Interviewer: The target is phosphopantetheine adenylyltransferase from Bacteroidales.

Target sequence: MKERRIGVYAGSFDPFTIGHANIVRRALEVVDELHIVLGHNIQKHSFHTVDDRLEDIRGLYADNPRIVVVSHQGIIAQYASQHDAILIRGLRNVADLESERAMAEVNKERFGVETFCLFSESKYSYVSSSLVRELAAFGEDYSEYIPKREEIYGY

Starting minibinder sequence: MRRRLKPFTPEQLDAIFGDPRILAHYLEPGEDDILEAAKSDDPAVRAAAIERFLELNRERLARQ

Folding the sequences together gives this model.
């Protein structure tokens, strides 16, 4: 009997972008259930509270019973371990590769959690929450980087 | 429990404390002072952060 596979995709998601939506869609091809987890972040957020971000992401995926959206204030790898889940990570550039490899080893050795990295597709390589926040701070239009519910599986 | 915690290796500690973004992934709520201490220019402050982190880790291992 095939075991149900749970994935954990964690981040601040402030805001959730079309780049994140692409990773979610692709993760659903390799897991049966995906937890989108808003992790602990000390930084102040000028855009959204945790509750607002949760509500927004839940709204995007409201029709999908395979997706669970939660916040978690503790160590994400421990959350994944408690759910017998794998970690899903998006990898945008070579500069971050060694830090992602190091974290994957810590998570495997200490928490028993495997990490699957999905390389960002080139059309989303420039998209980030930081870009959106920067555009917003300068009053620039960032709407093309924010996913729409009706197109959520097209990114 | 199949996924029991294991001690950090020296290589893992080097990676964790070499990059504050990595360290942040391994702190519990209320341990933000370790993150700030790890960023200090003062080597004694950084060493104290490592020792505090290791003390917390020993407590977690003991509880399992």
């Amino acid at each position: 009997m095939k075991e149900r596979r749970i994935g954990v995709y964690a981040g601040s998601f402030d805001p959730f972008t079309i780049g994140h939506a692409n990773i979610v869609r692709r993760a659903l091809e390799v897991v049966d259930e995906l937890h989108i987890v808003l992790g602990h972040n000390i930084q102040k957020h000028s855009f959204h509270t945790v509750d607002d971000r949760l509500e927004d992401i839940r709204g995007l995926y409201a029709d999908n019973p395979r997706i669970v959206v939660v916040s978690h204030q503790g160590i994400i790898a421990q959350y994944a371990s408690q759910h017998d889940a794998i970690l899903i990570r998006g990898l945008r550039n070579v500069a971050d590769l060694e830090s992602e490899r190091a974290m994957a080893e810590v998570n495997k050795e200490r928490f028993g959690v495997e990490t699957f990295c999905l390389f960002s597709e080139s059309k989303y390589s420039y998209v980030s929450s930081s870009l959106v926040r920067e555009l917003a701070a300068f009053g620039e239009d960032y709407s093309e980087y924010i996913p729409k519910r009706e197109e959520i599986y097209g990114y | 429990m199949r996924r029991r915690l294991k001690p950090f290796t020296p290589e893992q500690l080097d990676a964790i404390f070499g990059d504050p973004r990595i360290l942040a992934h391994y702190l519990e709520p209320g341990e933000d002072d370790i993150l700030e201490a790890a960023k200090s220019d003062d080597p004694a402050v950084r060493a104290a952060a490592i020792e505090r982190f290791l003390e917390l880790n020993r407590e977690r291992l003991a509880r399992q």

Designer: All structures and binding effects here are computed by a model, not measured.

Interviewer: The first round changes the binder's tyrosine 26 to tryptophan. What happens?

Designer: Predicted binding is much weaker, so the starting design remains the incumbent. Tyr26, in the second helix, lies against the target's Val106, Asn107 and Phe111 and hydrogen-bonds to Asn107 and the Met103 backbone. Tryptophan is bulkier and lacks the hydroxyl, so it may not fit, but the variant's placement is too uncertain to tell.

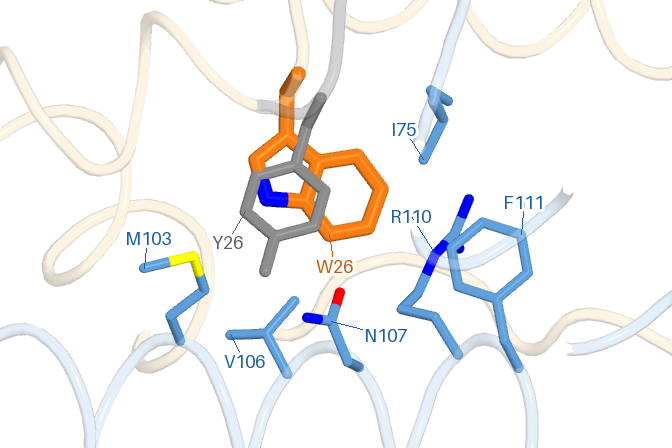
Tyrosine 26 to tryptophan near the target's Met103, Val106, Asn107 and Phe111, with the old side chain gray, the new one orange and target residues blue. The close-ups each come from a single predicted structure, whose polar contacts are dashed; only those that persist from model to model count as bonds in the text.

Interviewer: What about glutamine 12 to histidine, in the first helix?

Designer: That design is predicted to bind far more tightly and becomes the incumbent. Gln12 rests on the target's Val106. Histidine keeps that contact and also reaches Glu109 with a hydrogen bond, probably because its ring offers both a flat surface and a donor for the carboxylate.

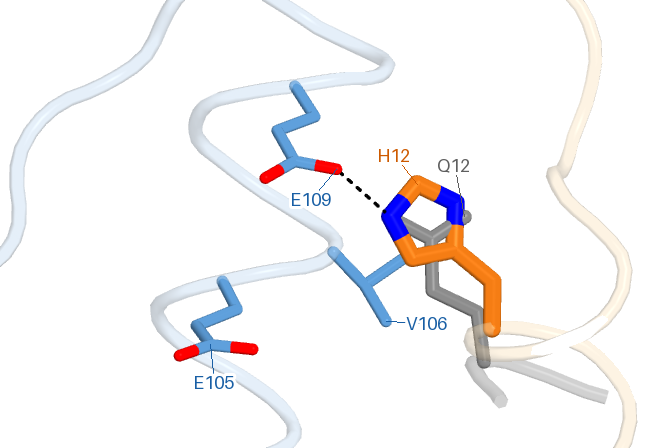
Glutamine 12 to histidine beside the target's Glu105, Val106 and Glu109.

Interviewer: Next is leucine 5 to alanine, in the opening loop.

Designer: The swap is predicted to be strongly deleterious. Leu5 touches the target's Arg110 and Phe111, while alanine reaches only Arg110. A methyl group seems too small to cover the aromatic ring. Tyr26 also loses its bond to the target's backbone.

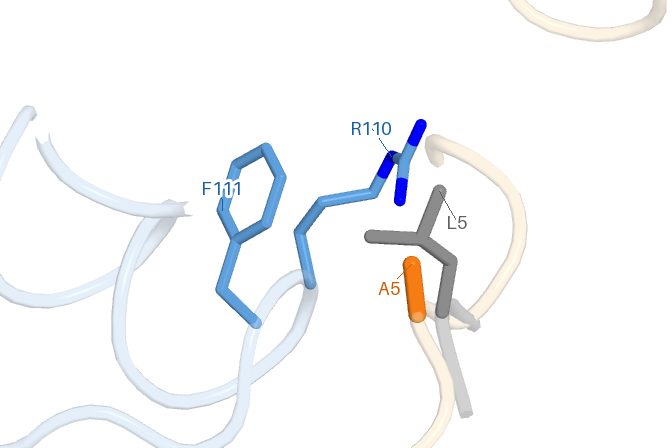
Leucine 5 to alanine by the target's Arg110 and Phe111.

Interviewer: And asparagine 57 to methionine, in the fourth helix?

Designer: Predicted binding is far weaker. Asn57 hydrogen-bonds to the target's Arg110, whereas the nonpolar methionine settles against Ile75. The binder's Lys6 and Tyr26 both lose hydrogen bonds to the target's backbone, suggesting a wider disturbance.

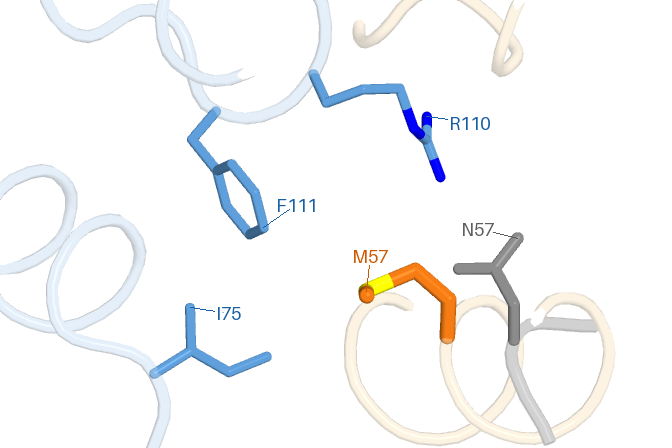
Asparagine 57 to methionine among the target's Ile75, Arg110 and Phe111.

Interviewer: How does asparagine 57 to histidine compare with the incumbent?

Designer: It is predicted to be about neutral, and isn't kept. Histidine only grazes the target's Arg110, so asparagine's hydrogen bond appears dispensable. Losing that bond is therefore unlikely to explain the methionine result alone.

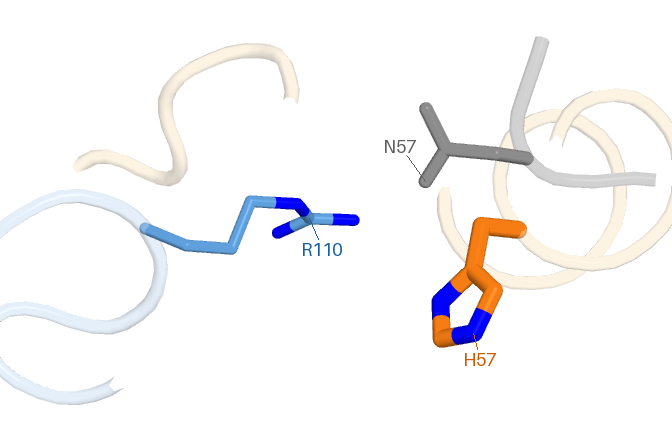
Asparagine 57 to histidine near the target's Arg110.

Interviewer: What does aspartate 19 to proline do?

Designer: The variant is predicted to bind much more weakly. Asp19, in the loop before the second helix, hardly meets the target's Ser99, and the variant has no reliable docking arrangement. Contacts don't explain this, though proline's rigid backbone might distort the loop.

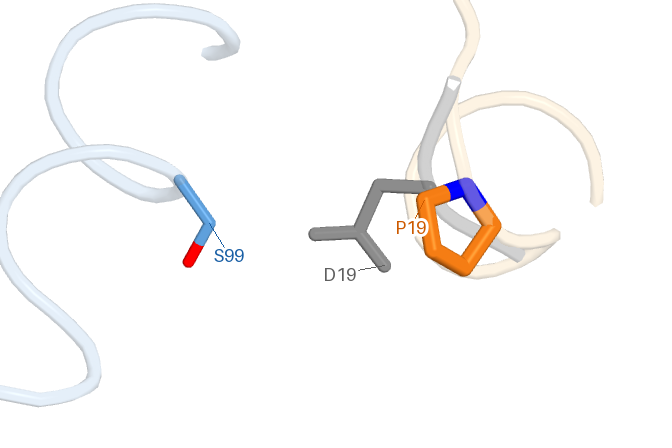
Aspartate 19 to proline, overlaid on the earlier design's pose near the target's Ser99.

Interviewer: Back in the opening loop, what about lysine 6 to phenylalanine?

Designer: Predicted binding is much weaker, and the complex cannot be modelled with confidence. Lys6 hydrogen-bonds to the target's Arg110 through its backbone. Phenylalanine has the same backbone groups, so any explanation is tentative, but its ring may disfavor the loop shape that presents them.

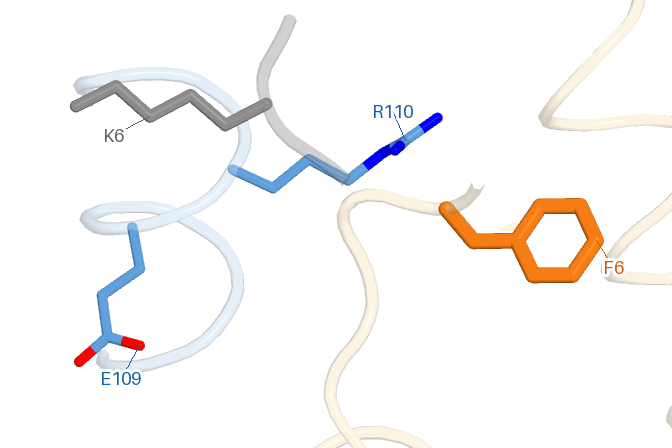
Lysine 6 to phenylalanine, overlaid on the earlier design's pose beside the target's Glu109 and Arg110.

Interviewer: Then comes leucine 61 to lysine, in the fourth helix.

Designer: This one is predicted to be deleterious. Leu61 just brushes the target's Arg110, and lysine makes no consistent contact. Tyr26 also loses some of its hold on the target. A positive charge near the arginine may be unwelcome, or leucine may support the binder's fold.

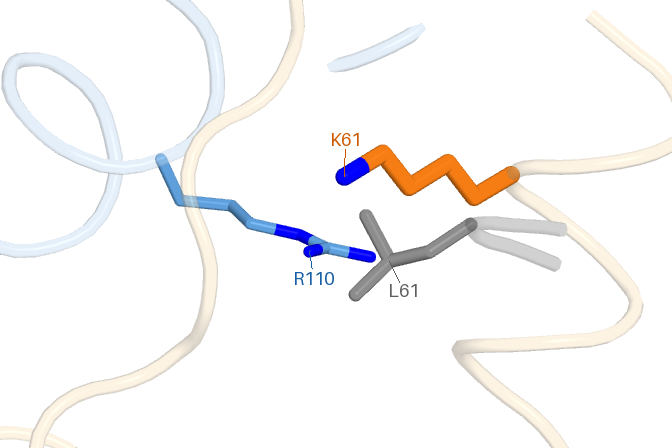
Leucine 61 to lysine near the target's Arg110.

Interviewer: How does phenylalanine 8 to tryptophan fare?

Designer: It is predicted to bind far more weakly. Both rings sit against the target's Val106 and Arg110 from the opening loop, so the local contacts don't explain the drop. Tyr26 loses its bond to the target's Met103 backbone, perhaps because the larger ring shifts the fit.

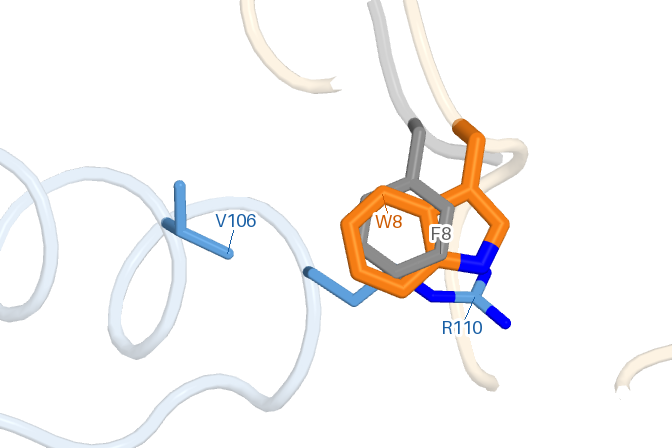
Phenylalanine 8 to tryptophan against the target's Val106 and Arg110.

Interviewer: And aspartate 32 to histidine, in the third helix?

Designer: Predicted binding is essentially unchanged, so aspartate stays. Asp32 touches the target's Ile42. Histidine adds Gln43, while the binder's Leu27 slips off Ile42, which may amount to an even trade.

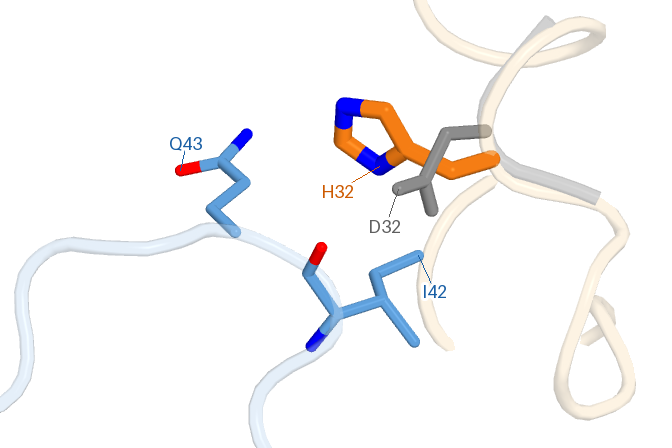
Aspartate 32 to histidine by the target's Ile42 and Gln43.

Interviewer: What about arginine 21 to glutamate, in the second helix?

Designer: The swap is predicted to be neutral and is set aside. Arg21 forms a salt bridge with the target's Asp96, while glutamate only skims Gln43. Since even reversing the charge is tolerated, that bridge probably contributes little.

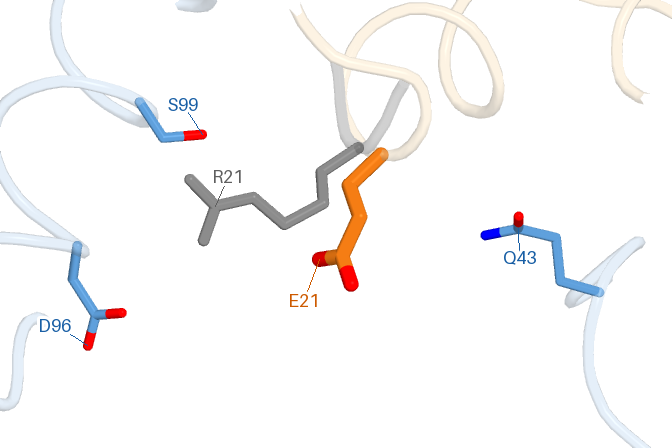
Arginine 21 to glutamate near the target's Gln43, Asp96 and Ser99.

Interviewer: The next round takes leucine 5 to phenylalanine.

Designer: Predicted binding is weaker. The ring keeps the target's Phe111 but leaves Arg110 for Gln78 and Ser81. Taken with the alanine result, this suggests that leucine has the size and shape to span Arg110 and Phe111.

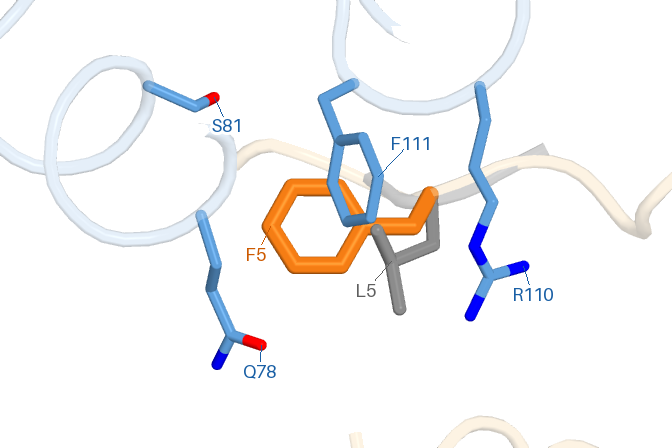
Leucine 5 to phenylalanine among the target's Gln78, Ser81, Arg110 and Phe111.

Interviewer: What happens with asparagine 57 to aspartate?

Designer: The design is predicted to bind more tightly and takes over as the incumbent, with His12 retained. The hydrogen bond to the target's Arg110 becomes a salt bridge. The two side chains are nearly the same shape, so the negative charge is the likely benefit.

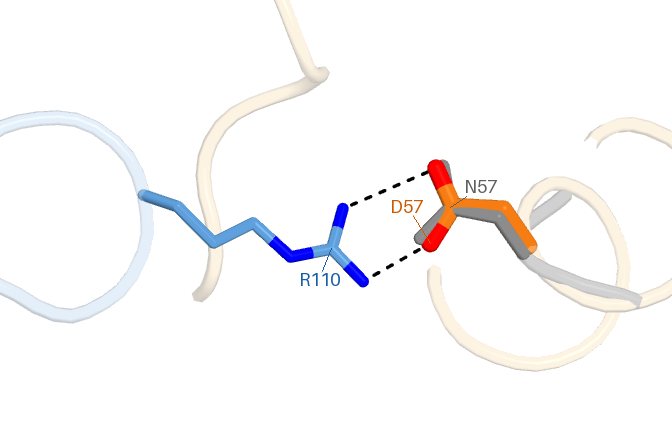
Asparagine 57 to aspartate beside the target's Arg110.

Interviewer: And arginine 21 to tyrosine?

Designer: Predicted binding stays about level, and arginine remains. Tyrosine gives up the salt bridge to the target's Asp96, hydrogen-bonds to Arg89 and rests on Ser99 and Met103. Those new contacts bring no clear gain, so the position looks permissive.

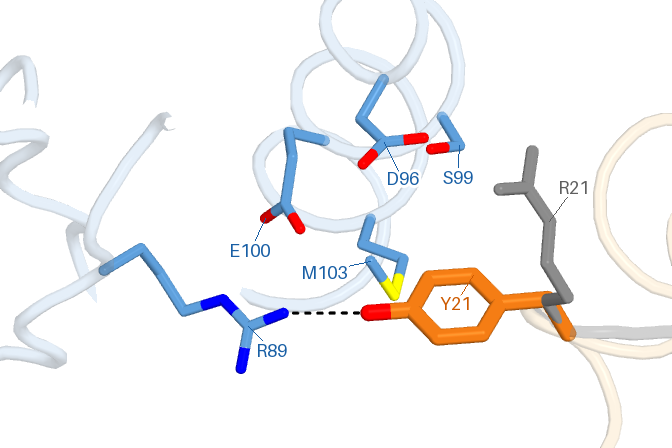
Arginine 21 to tyrosine near the target's Arg89, Asp96, Ser99 and Met103.

Interviewer: How about aspartate 57 to proline?

Designer: That is predicted to be deleterious. Proline scarcely reaches the target's Arg110, so the salt bridge goes, as does the backbone-to-backbone bond from the binder's Lys6 to that arginine. Proline may also strain the fourth helix.

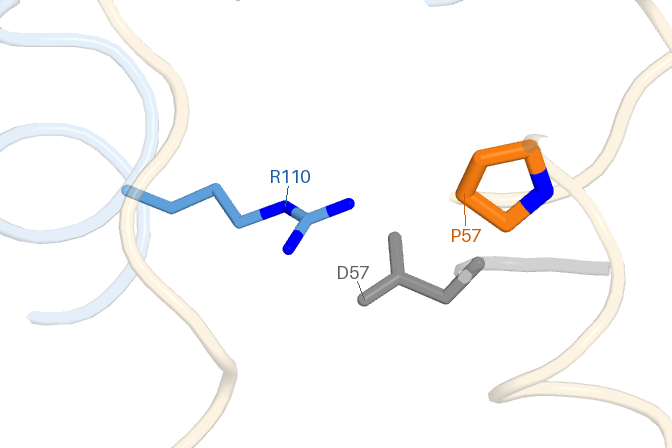
Aspartate 57 to proline near the target's Arg110.

Interviewer: In the first helix, what does isoleucine 16 to phenylalanine do?

Designer: Predicted binding is stronger, and Phe16 joins His12 and Asp57 in the new incumbent. Both side chains contact the target's Val106, but the broader ring may cover this nonpolar spot better. Elsewhere, Pro29 gains contact with the target's Gly74 and Tyr26 eases off Asn107, so the cause isn't certain.

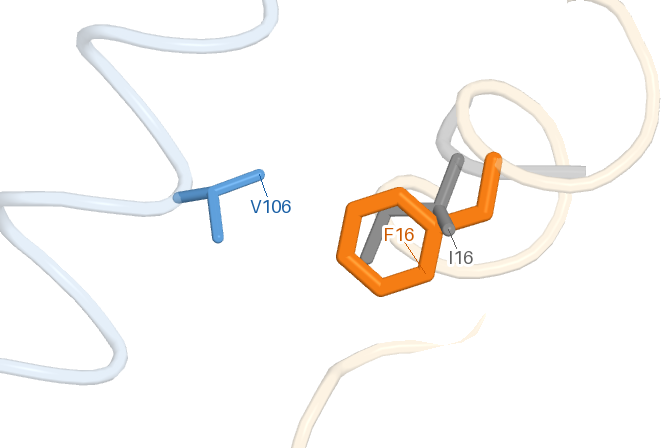
Isoleucine 16 to phenylalanine against the target's Val106.

Interviewer: And leucine 27 to phenylalanine, in the loop after the second helix?

Designer: The variant is predicted to bind more weakly. Either residue makes only glancing contact with the target's Ile75, so the effect is probably indirect. The binder's Asp19 and Arg21 gain hydrogen bonds to the target's Ser99, but Phe16 comes away from Val106.

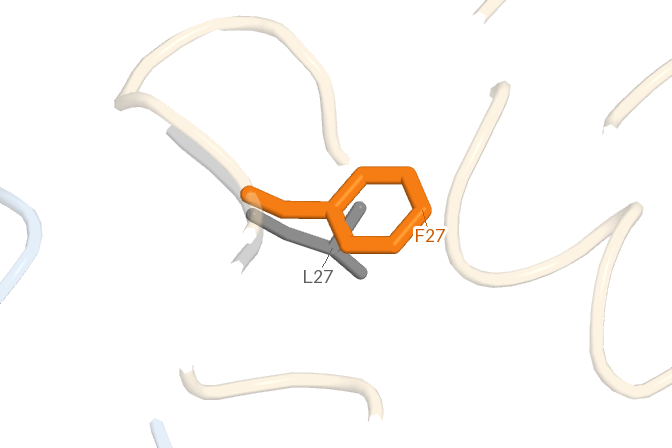
Leucine 27 to phenylalanine, with no target residue close enough to be drawn.

Interviewer: What about phenylalanine 16 to tyrosine?

Designer: The swap is predicted to be deleterious. Tyrosine keeps the target's Val106, adds Ala102 and hydrogen-bonds to Arg101 and Glu105. However, the binder's His12 loses its bond to Glu109, and Tyr26 its bond to the Met103 backbone. Accommodating the hydroxyl may pull the interface out of alignment.

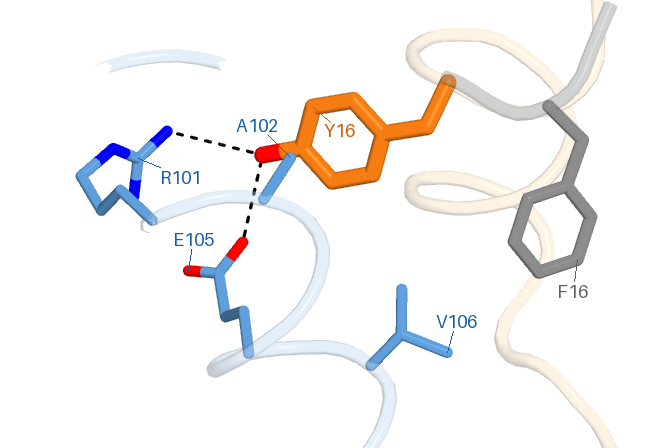
Phenylalanine 16 to tyrosine among the target's Arg101, Ala102, Glu105 and Val106.

Interviewer: And arginine 3 to lysine, in the opening loop?

Designer: It is predicted to be neutral, so the incumbent stands. Arg3 makes a salt bridge with the target's Asp84 and a hydrogen bond to the Gly112 backbone. Lysine holds no lasting contact, which suggests that those interactions add little.

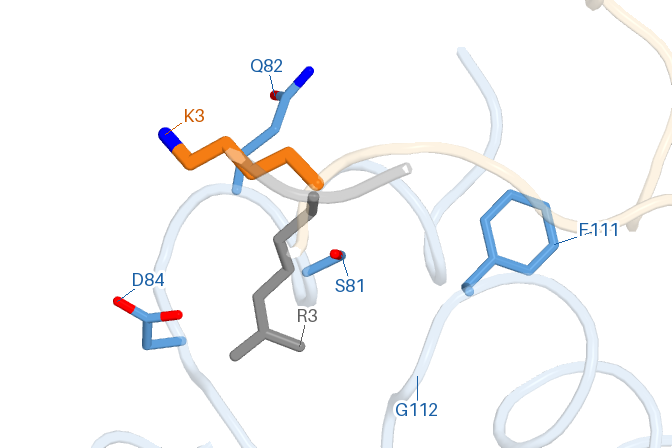
Arginine 3 to lysine near the target's Asp84, Phe111 and Gly112.

Interviewer: Which design comes out best overall?

Designer: The one carrying glutamine 12 to histidine, asparagine 57 to aspartate and isoleucine 16 to phenylalanine. It is predicted to bind far more tightly than the starting design, with a confidently modelled interface.

Final sequence: MRRRLKPFTPEHLDAFFGDPRILAHYLEPGEDDILEAAKSDDPAVRAAAIERFLELDRERLARQ

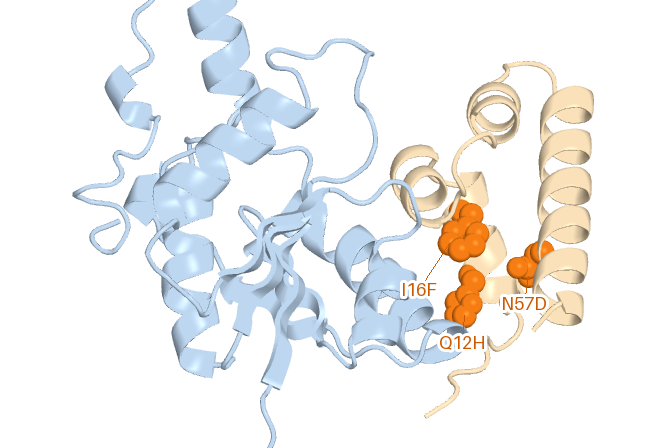
The final complex, with the target pale blue, the binder pale orange and the side chains that differ from the start as orange spheres.

Interviewer: So what does this target want from a binder?

Designer: The predictions favor a close fit along the target's helix from Met103 to Phe111. On the binder, that means leucine at position 5 across Arg110 and Phe111, phenylalanines at 8 and 16 against Val106, and tyrosine at 26 for both nonpolar contact and hydrogen bonds. They also favor histidine at 12 to engage Glu109, aspartate at 57 to pair with Arg110, and lysine at 6, whose backbone bonds to that same arginine.

Binder positions 3, 21 and 32 appear tolerant of the swaps tried. The predictions argue against larger rings at 8 and 26, alanine or phenylalanine at 5, phenylalanine at 6 or 27, and tyrosine at 16. They also disfavor proline at 19 or 57, methionine at 57 and lysine at 61. A new contact seems to help mainly when the fit around the target's Val106 and Arg110 survives it.